Student: The nanobody covers a face of the target made of strands and neighbouring loops, where aromatic side chains lie among charged ones. The target is the molybdopterin synthase sulfur carrier subunit from an Alphaproteobacteria bacterium.

Target sequence: MNIHYFAWMREQIGKSVETESPPAHIDNIDDLLDWLTNLSPAHAEALADRTIIGVAVNKEFVEPGAKLEDGDEVALFPPITGG

Starting nanobody, numbered sequentially: QVQLVESGGGLVQAGGSLRLSCAASGRTSSIKAIGWFRQAPGKEREIVGAILFSPDRPYYADSVRGRVTISRDYAQNTVYLQMNSLKPEDTAVYYCAALLEIDYDADDFAADFAYWGQGTQVTVSS

In silico complex, binder last:
């Protein structure tokens, strides 16, 4: 799957997109975020406060518990960029 | 196509409250989010908050944190911005904007807002 980062998340992580193949048990947004958090200190810091992070899957907004599939296009973005 | 009309602006004393309305018409079922923006004289336009649809999830800028609430009336296709404890620095033209498509190539989420109202003036006197 491809993970797209926006705004300050791009700067903090150092990428606008990354291609990842999480383990098969990572099949929802909450588990994906936990997994991404453990990839590096930069990921952990960028993903530390999920209340300020929006999530889209295949260009639709979703709940954190939404089901993920191989090949999904996930976007992680701060709807609010100031502050 | 979508049309947005803001209302509810006006003159208010510091510490007061206002509720702004964003009435949407047209192809409203295509709207994925409504954002509230403001622009003070001589400043760049800034986002105040947004509500993502399906599911409805609001987000707020730090500058207004704890003082604003965004809510939605499904029957009237209207999004509200409730502002409390208003300060003179909240003086600005307030705009609502609609997001219909998410562009993964954009630099920032706010750049995806394509349809804009004409704005409503909020003036907070000291």
């Amino acid at each position: 799957m491809n993970i797209h980062y926006f705004a300050w998340m791009r700067e903090q992580i150092g990428k606008s997109v990354e291609t990842e193949s999480p383990p098969a048990h990572i099949d929802n947004i909450d588990d994906l975020l936990d997994w991404l958090t453990n990839l590096s200190p930069a990921h952990a810091e960028a993903l530390a406060d999920r209340t300020i992070i929006g999530v889209a899957v295949n260009k639709e907004f979703v709940e954190p518990g939404a089901k993920l599939e191989d090949g999904d296009e996930v976007a992680l973005f701060p709807p609010i960029t100031g502050g | 196509q979508v049309q947005l009309v803001e209302s509810g602006g006006g003159l208010v004393q510091a510490g007061g409250s206002l509720r702004l309305s964003c009435a949407a018409s047209g192809r409203t079922s295509s709207i994925k989010a409504i954002g509230w923006f403001r622009q003070a004289p001589g400043k760049e336009r800034e986002i105040v908050g947004a509500i993502l649809f399906s599911p409805d999830r609001p987000y707020y800028a730090d500058s207004v944190r704890g003082r604003v609430t965004i809510s939605r009336d499904y029957a009237q296709n209207t999004v509200y911005l409730q502002m409390n404890s208003l300060k003179p620095e909240d003086t600005a033209v307030y705009y609502c904007a609609a997001l219909l498509e998410i562009d993964y190539d954009a630099d920032d989420f706010a750049a995806d807002f394509a349809y804009w109202g004409q704005g409503t003036q909020v003036t907070v006197s000291s």

Tutor: Every structure and binding effect here is computed rather than measured, and may be mistaken.

Student: The nanobody's Ser54, in CDR2, grazes target Phe61, while its Ile102, in CDR3, rests against target Lys59, Glu60 and Phe61. How do serine 54 to glutamate and isoleucine 102 to threonine together change affinity?

Tutor: They probably lower it greatly, and no reliable pose emerges. Both add polarity beside an aromatic ring, which may be costly, but their effects cannot be separated.

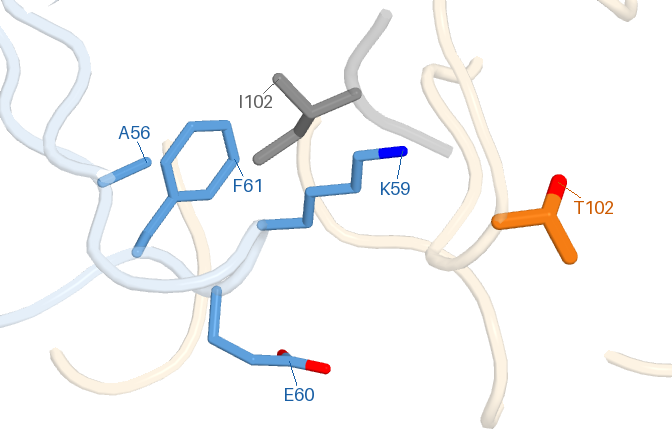
Isoleucine 102 to threonine is overlaid on the earlier pose near Lys59, Glu60 and Phe61, with the old side chain gray, the new orange and target residues blue. The close-ups each come from a single predicted structure, whose polar contacts are dashed; only those that persist from model to model count as bonds in the text.

Student: Arg57, in CDR2, hydrogen-bonds to the backbone of target Arg50. Is binding enhanced by arginine 57 to glycine with isoleucine 102 to phenylalanine?

Tutor: No, predicted binding is greatly diminished, and the placement is uncertain. Glycine removes the hydrogen-bonding side chain and may loosen the loop, though the pairing leaves the cause open.

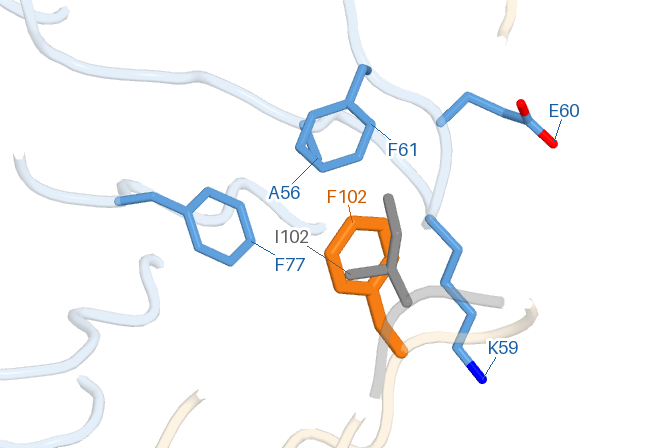
Isoleucine 102 to phenylalanine is shown near target Lys59, Glu60, Phe61 and Phe77.

Student: In CDR2, Leu52 contacts target Phe61 and Phe77, and Phe53 brushes Phe61. Asp108, in CDR3, meets target Thr81. How is the favourability of binding affected by leucine 52 to serine, phenylalanine 53 to tryptophan and aspartate 108 to phenylalanine?

Tutor: It goes down sharply in the prediction, with no dependable pose. Losing leucine's nonpolar contact could hurt, as could either added bulk.

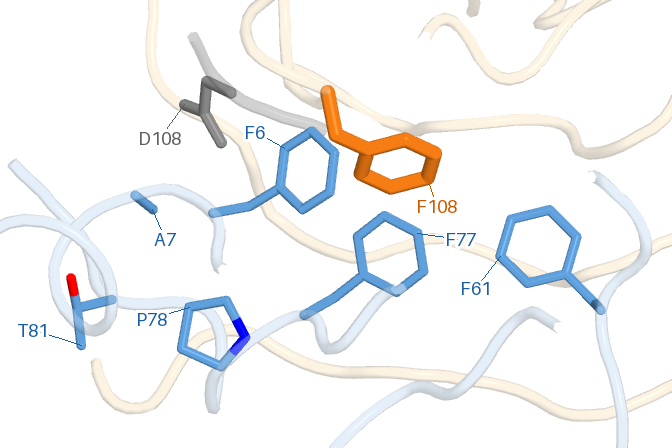
Aspartate 108 to phenylalanine is shown near target Phe77, Pro78 and Thr81.

Student: Should isoleucine 102 to tryptophan alone, against the target's Lys59 to Phe61 loop, be considered a gain-of-binding mutation?

Tutor: No, it is predicted to lose a great deal of binding, and the complex is unresolved. The broad double ring may not fit there, or its NH may lack a partner.

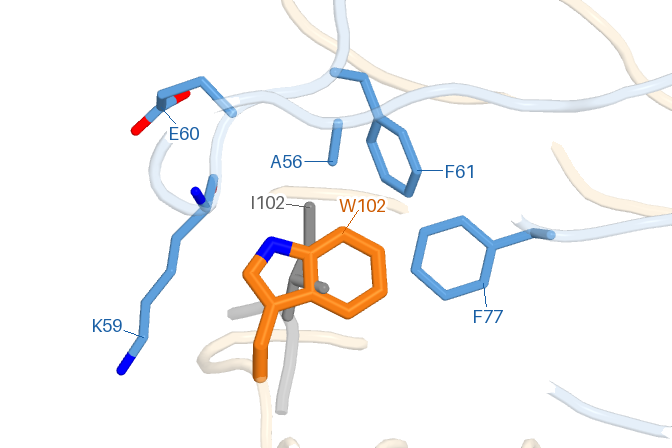
Isoleucine 102 to tryptophan is shown near target Ala56, Lys59, Glu60 and Phe61.

Student: Back to the residues by target Phe61 and Thr81. Briefly: phenylalanine 53 to methionine with aspartate 108 to tyrosine, and binding?

Tutor: The prediction is severe impairment, with no trustworthy pose. Both designs with a ring at 108 fare badly, but both also replace Phe53, so either position could be responsible.

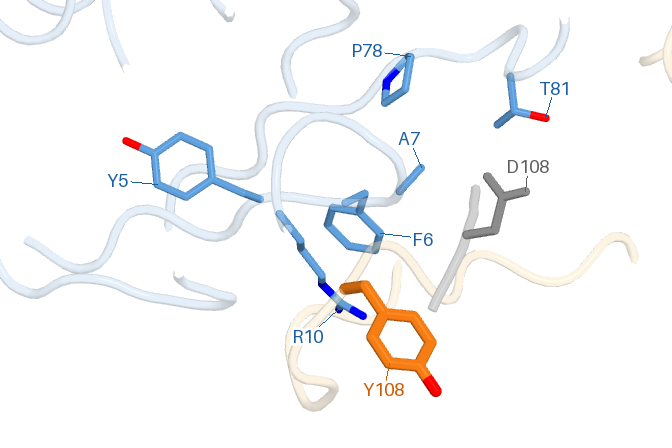
Aspartate 108 to tyrosine is overlaid on the earlier pose near target Ala7, Pro78 and Thr81.

Student: Tyr59, in CDR2, lies against target Ile52, Ile53, Pro79 and Ile80, and hydrogen-bonds to the Ile53 backbone. True or false: tyrosine 59 to isoleucine would outperform the working design, still our starting sequence.

Tutor: False, it is expected to underperform, and its placement is doubtful. Isoleucine stays nonpolar but probably lacks the ring's reach across that patch, and it has no hydroxyl.

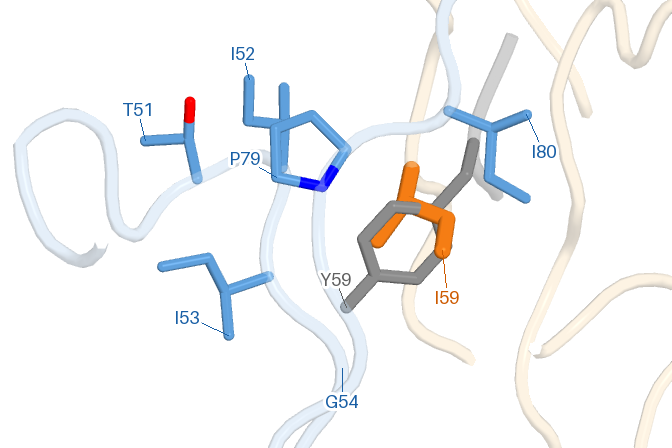
Tyrosine 59 to isoleucine is shown near target Ile52, Ile53, Pro79 and Ile80.

Student: Ile102 still sits against target Lys59, Glu60 and Phe61. How does isoleucine 102 to tyrosine change affinity?

Tutor: It probably lowers it a lot. There is no credible pose to inspect, but the ring's hydroxyl may point into nonpolar surroundings.

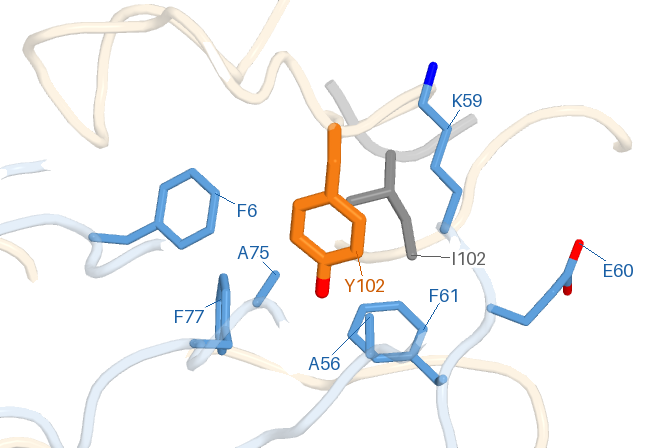
Isoleucine 102 to tyrosine is shown near target Lys59, Phe61, Ala75 and Phe77.

Student: Ile34, in CDR1, has no lasting target contact, and the backbone of Ala106, in CDR3, hydrogen-bonds to target Arg10. Is binding enhanced by isoleucine 34 to valine, isoleucine 102 to phenylalanine and alanine 106 to tyrosine?

Tutor: Yes, it is predicted to be enhanced, and this becomes the working design. Tyr106 trades the Arg10 bond for contact with target Phe6, Ala75 and Phe77. Phe102 only skims Lys59 and Glu60, and Val34 stays off the target. Elsewhere, the nanobody's Tyr59 gains Thr51 and Gly54, while its Leu52 leaves Phe77. Covering the nonpolar strands may help, though no mutation is isolated. Phe102 is evidently tolerated in this company.

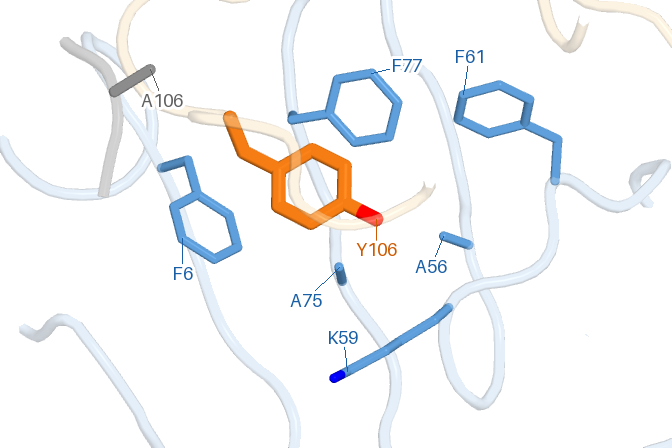
Alanine 106 to tyrosine is shown near target Phe6, Ala75 and Phe77, with the old binder overlaid on the new pose.

Student: Alongside those Phe102 and Tyr106 contacts, CDR3's Asp107 touches target Phe6, bonds to the Ala7 backbone and forms a salt bridge with Arg10. How is the favourability of binding affected by phenylalanine 102 to valine, tyrosine 106 to alanine and aspartate 107 to tyrosine?

Tutor: It goes down in the model. Val102 touches Lys59 and Phe61, and Ala106 regains its backbone bond to Arg10. Tyr107 lies against Ala7 and Arg10, with a backbone bond to Ala7 and a hydrogen bond to Glu11. These may not repay the lost salt bridge and aromatic cover.

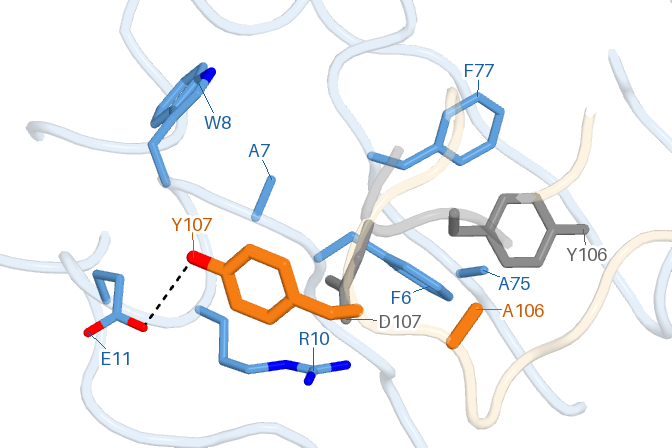
Aspartate 107 to tyrosine and tyrosine 106 to alanine are shown near target Phe6, Ala7, Arg10 and Glu11.

Student: In the working design's CDR3, Tyr104 touches target Phe61, and Asp112 has no regular contact. Should tyrosine 104 to leucine with aspartate 112 to methionine be considered a gain-of-binding design?

Tutor: Yes, it gains predicted binding, and both mutations carry forward. Leu104 meets target His4, Phe6 and Lys59, and Met112 reaches Phe6. Phe102 now settles against Phe6, Ala56 and Phe61, while Tyr106 gives up Phe6 and Ala75. The loop seems to repack into a better nonpolar cluster, though neither mutation can take the credit alone.

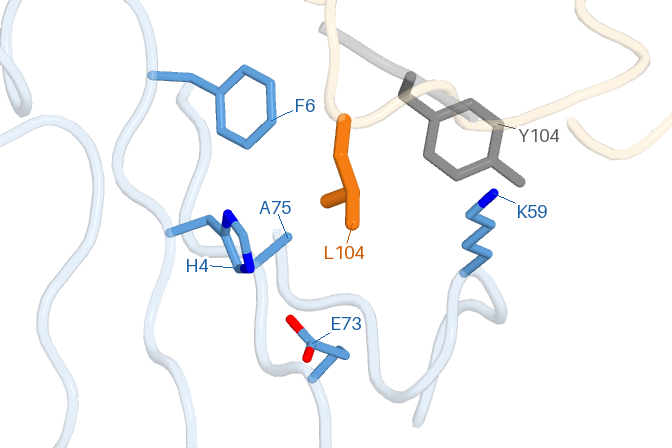
Tyrosine 104 to leucine is shown near target His4, Phe6 and Lys59, with the old binder overlaid on the new pose.

Student: Phe102 is now surrounded by target Phe6, Ala56, Lys59, Phe61, Ala75 and Phe77. Briefly: phenylalanine 102 to tyrosine and binding?

Tutor: It is expected to impair it badly, leaving no convincing pose. Only a hydroxyl is added, which suggests that this mostly nonpolar pocket has no room or partner for it. That fits the earlier tyrosine at 102.

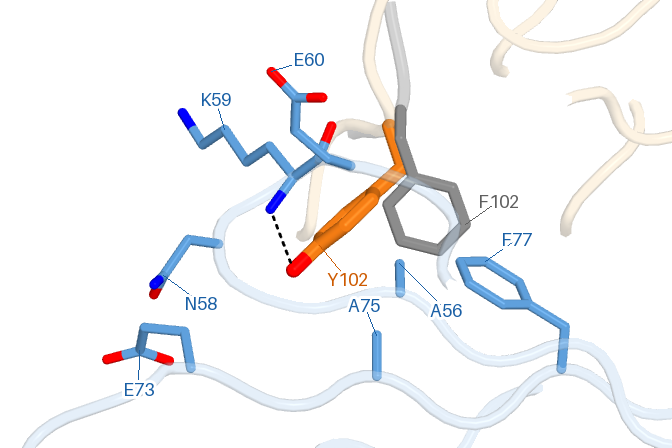
Phenylalanine 102 to tyrosine is shown near target Ala56, Lys59, Ala75 and Phe77.

Student: Phe109, in CDR3, nestles against target Phe61, Phe77 and Pro79. True or false: phenylalanine 109 to glutamate would outperform the working design.

Tutor: False, it is predicted to fall far short, and its pose is unreliable. A carboxylate among those rings would presumably shed water without finding a compensating charge.

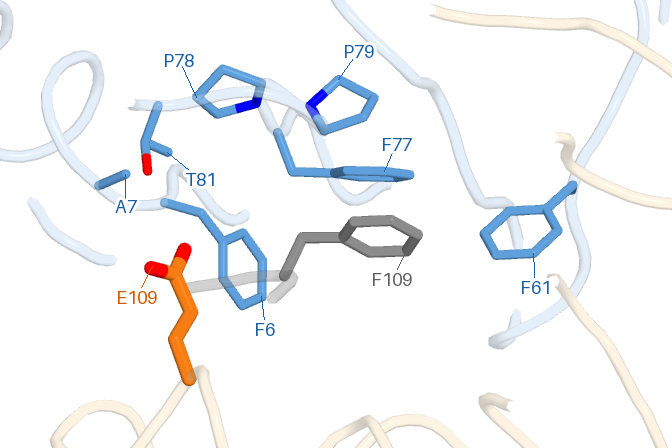
Phenylalanine 109 to glutamate is overlaid on the earlier pose near target Phe61, Phe77 and Pro79.

Student: Pro55, in CDR2, touches target Glu63. How does proline 55 to isoleucine change affinity?

Tutor: It probably raises it, and this becomes the working design. Ile55 contacts both Val62 and Glu63. The nanobody's Lys32 and Ser54 gain hydrogen bonds to the target backbone at Lys59 and Phe61, respectively, and its Arg57 switches from Arg50 to Thr51. Its Tyr59 loses the Ile52 contact and the Ile53 bond. Added nonpolar surface and release from proline's rigid backbone may let CDR2 sit better.

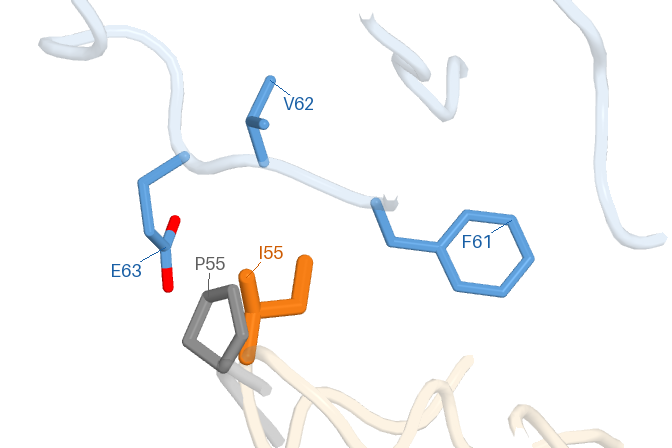
Proline 55 to isoleucine is shown near target Phe61, Val62 and Glu63.

Student: Arg57 now bonds to the target's Thr51 backbone, and Leu104 leans on target His4 and Phe6. Is binding enhanced by arginine 57 to leucine with leucine 104 to serine?

Tutor: No, computed binding is much diminished, with no clear placement. A hydrogen-bond donor and nonpolar cover disappear together. Both Arg57 replacements fare poorly, but neither comes alone.

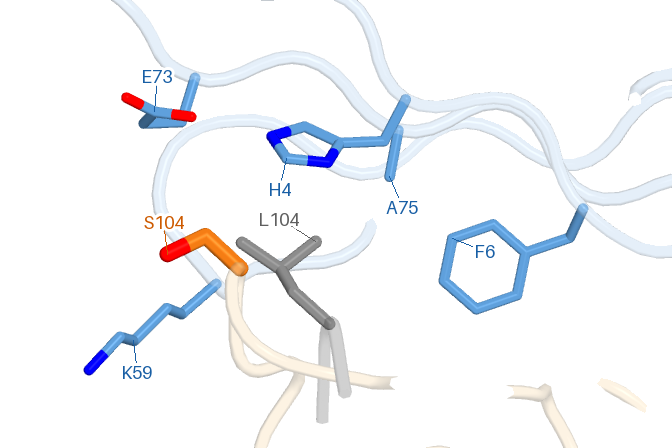
Leucine 104 to serine is shown near target His4, Phe6 and Lys59.

Student: Ala33, in CDR1, and Leu99, in CDR3, each graze target Phe61, while Tyr59 rests on target Pro79 and Ile80. How is the favourability of binding affected by alanine 33 to phenylalanine, tyrosine 59 to isoleucine and leucine 99 to tyrosine?

Tutor: It is predicted to drop steeply, and no firm pose remains. The new rings may crowd Phe61, and isoleucine at 59 is already unfavourable alone in the starting design.

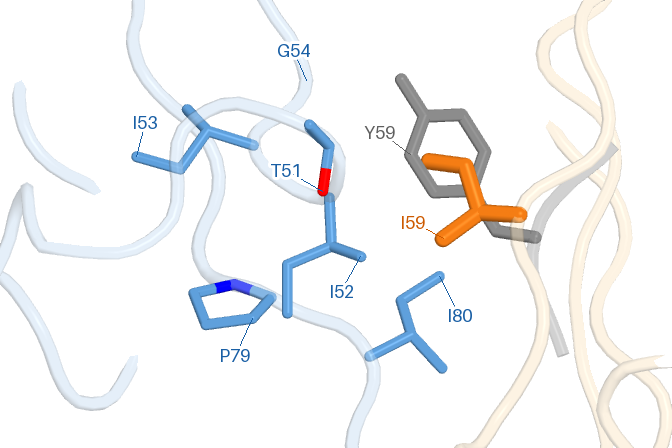
Tyrosine 59 to isoleucine is shown near target Ile53, Pro79 and Ile80.

Student: Lys32, in CDR1, forms a salt bridge with target Glu60, bonds to the Lys59 backbone and touches Phe61. Should lysine 32 to arginine be considered a gain-of-binding mutation?

Tutor: No, predicted binding is about neutral, so lysine stays. Arg32 keeps the positive charge but only brushes Glu60 and Phe61. The contacts do not explain why this costs so little.

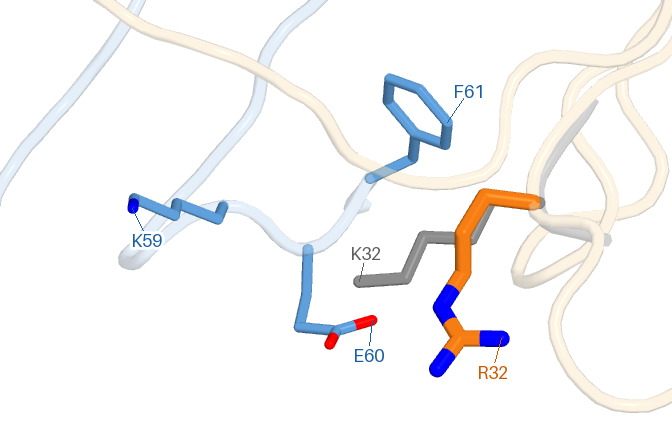
Lysine 32 to arginine is shown near target Lys59, Glu60 and Phe61.

Student: Leu100, in CDR3, makes no consistent target contact. Briefly: leucine 100 to valine and binding?

Tutor: Essentially no effect is predicted, and leucine stays. Valine also remains clear of the target, which probably explains the tie.

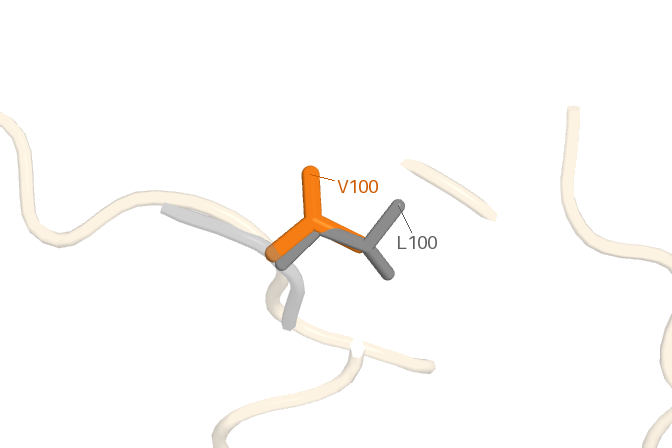
Leucine 100 to valine is shown with no target residue close enough to draw.

Student: Which design is best overall?

Tutor: The working design, carrying Val34, Ile55, Phe102, Leu104, Tyr106 and Met112. It is predicted to bind far better than the start, with a confidently modelled interface.

Final nanobody: QVQLVESGGGLVQAGGSLRLSCAASGRTSSIKAVGWFRQAPGKEREIVGAILFSIDRPYYADSVRGRVTISRDYAQNTVYLQMNSLKPEDTAVYYCAALLEFDLDYDDFAAMFAYWGQGTQVTVSS

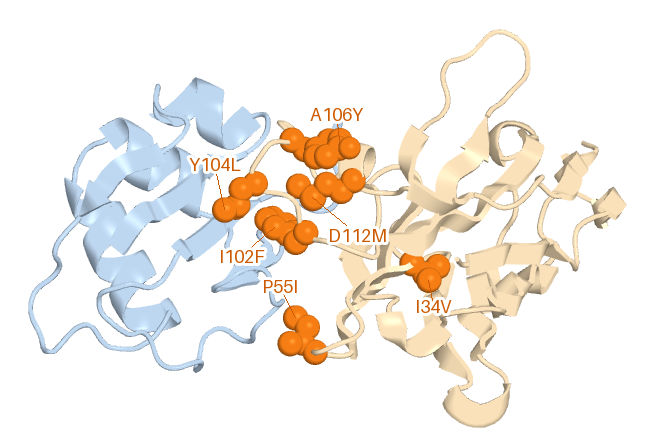
The whole final complex shows the target in pale blue, the binder in pale orange and the side chains that differ from the start as orange spheres.

Student: What does this target want from a binder?

Tutor: The predictions favor nonpolar cover over target Phe6, Phe61 and Phe77. The nanobody supplies it with plain aromatic rings at 102 and 109, assisted by Leu52, Leu104 and Met112. Around that centre, they favor isoleucine at 55 against target Val62 and Glu63, and tyrosine at 59 over target Pro79 and Ile80. Val34 and Tyr106 make no steady contact in the final model, so their own contribution is uncertain.

At the rim, the favored design pairs nanobody Asp107 with target Arg10, Glu101 with Lys59, and Lys32 with Glu60, although arginine does about as well at 32. Its Ser54 and Arg57 hydrogen-bond to the target backbone.

The clearest things to avoid are tyrosine or tryptophan at 102, glutamate at 109 and isoleucine at 59. Replacing Arg57 or putting a ring at 108 also looks risky, though that evidence comes only from combined mutations.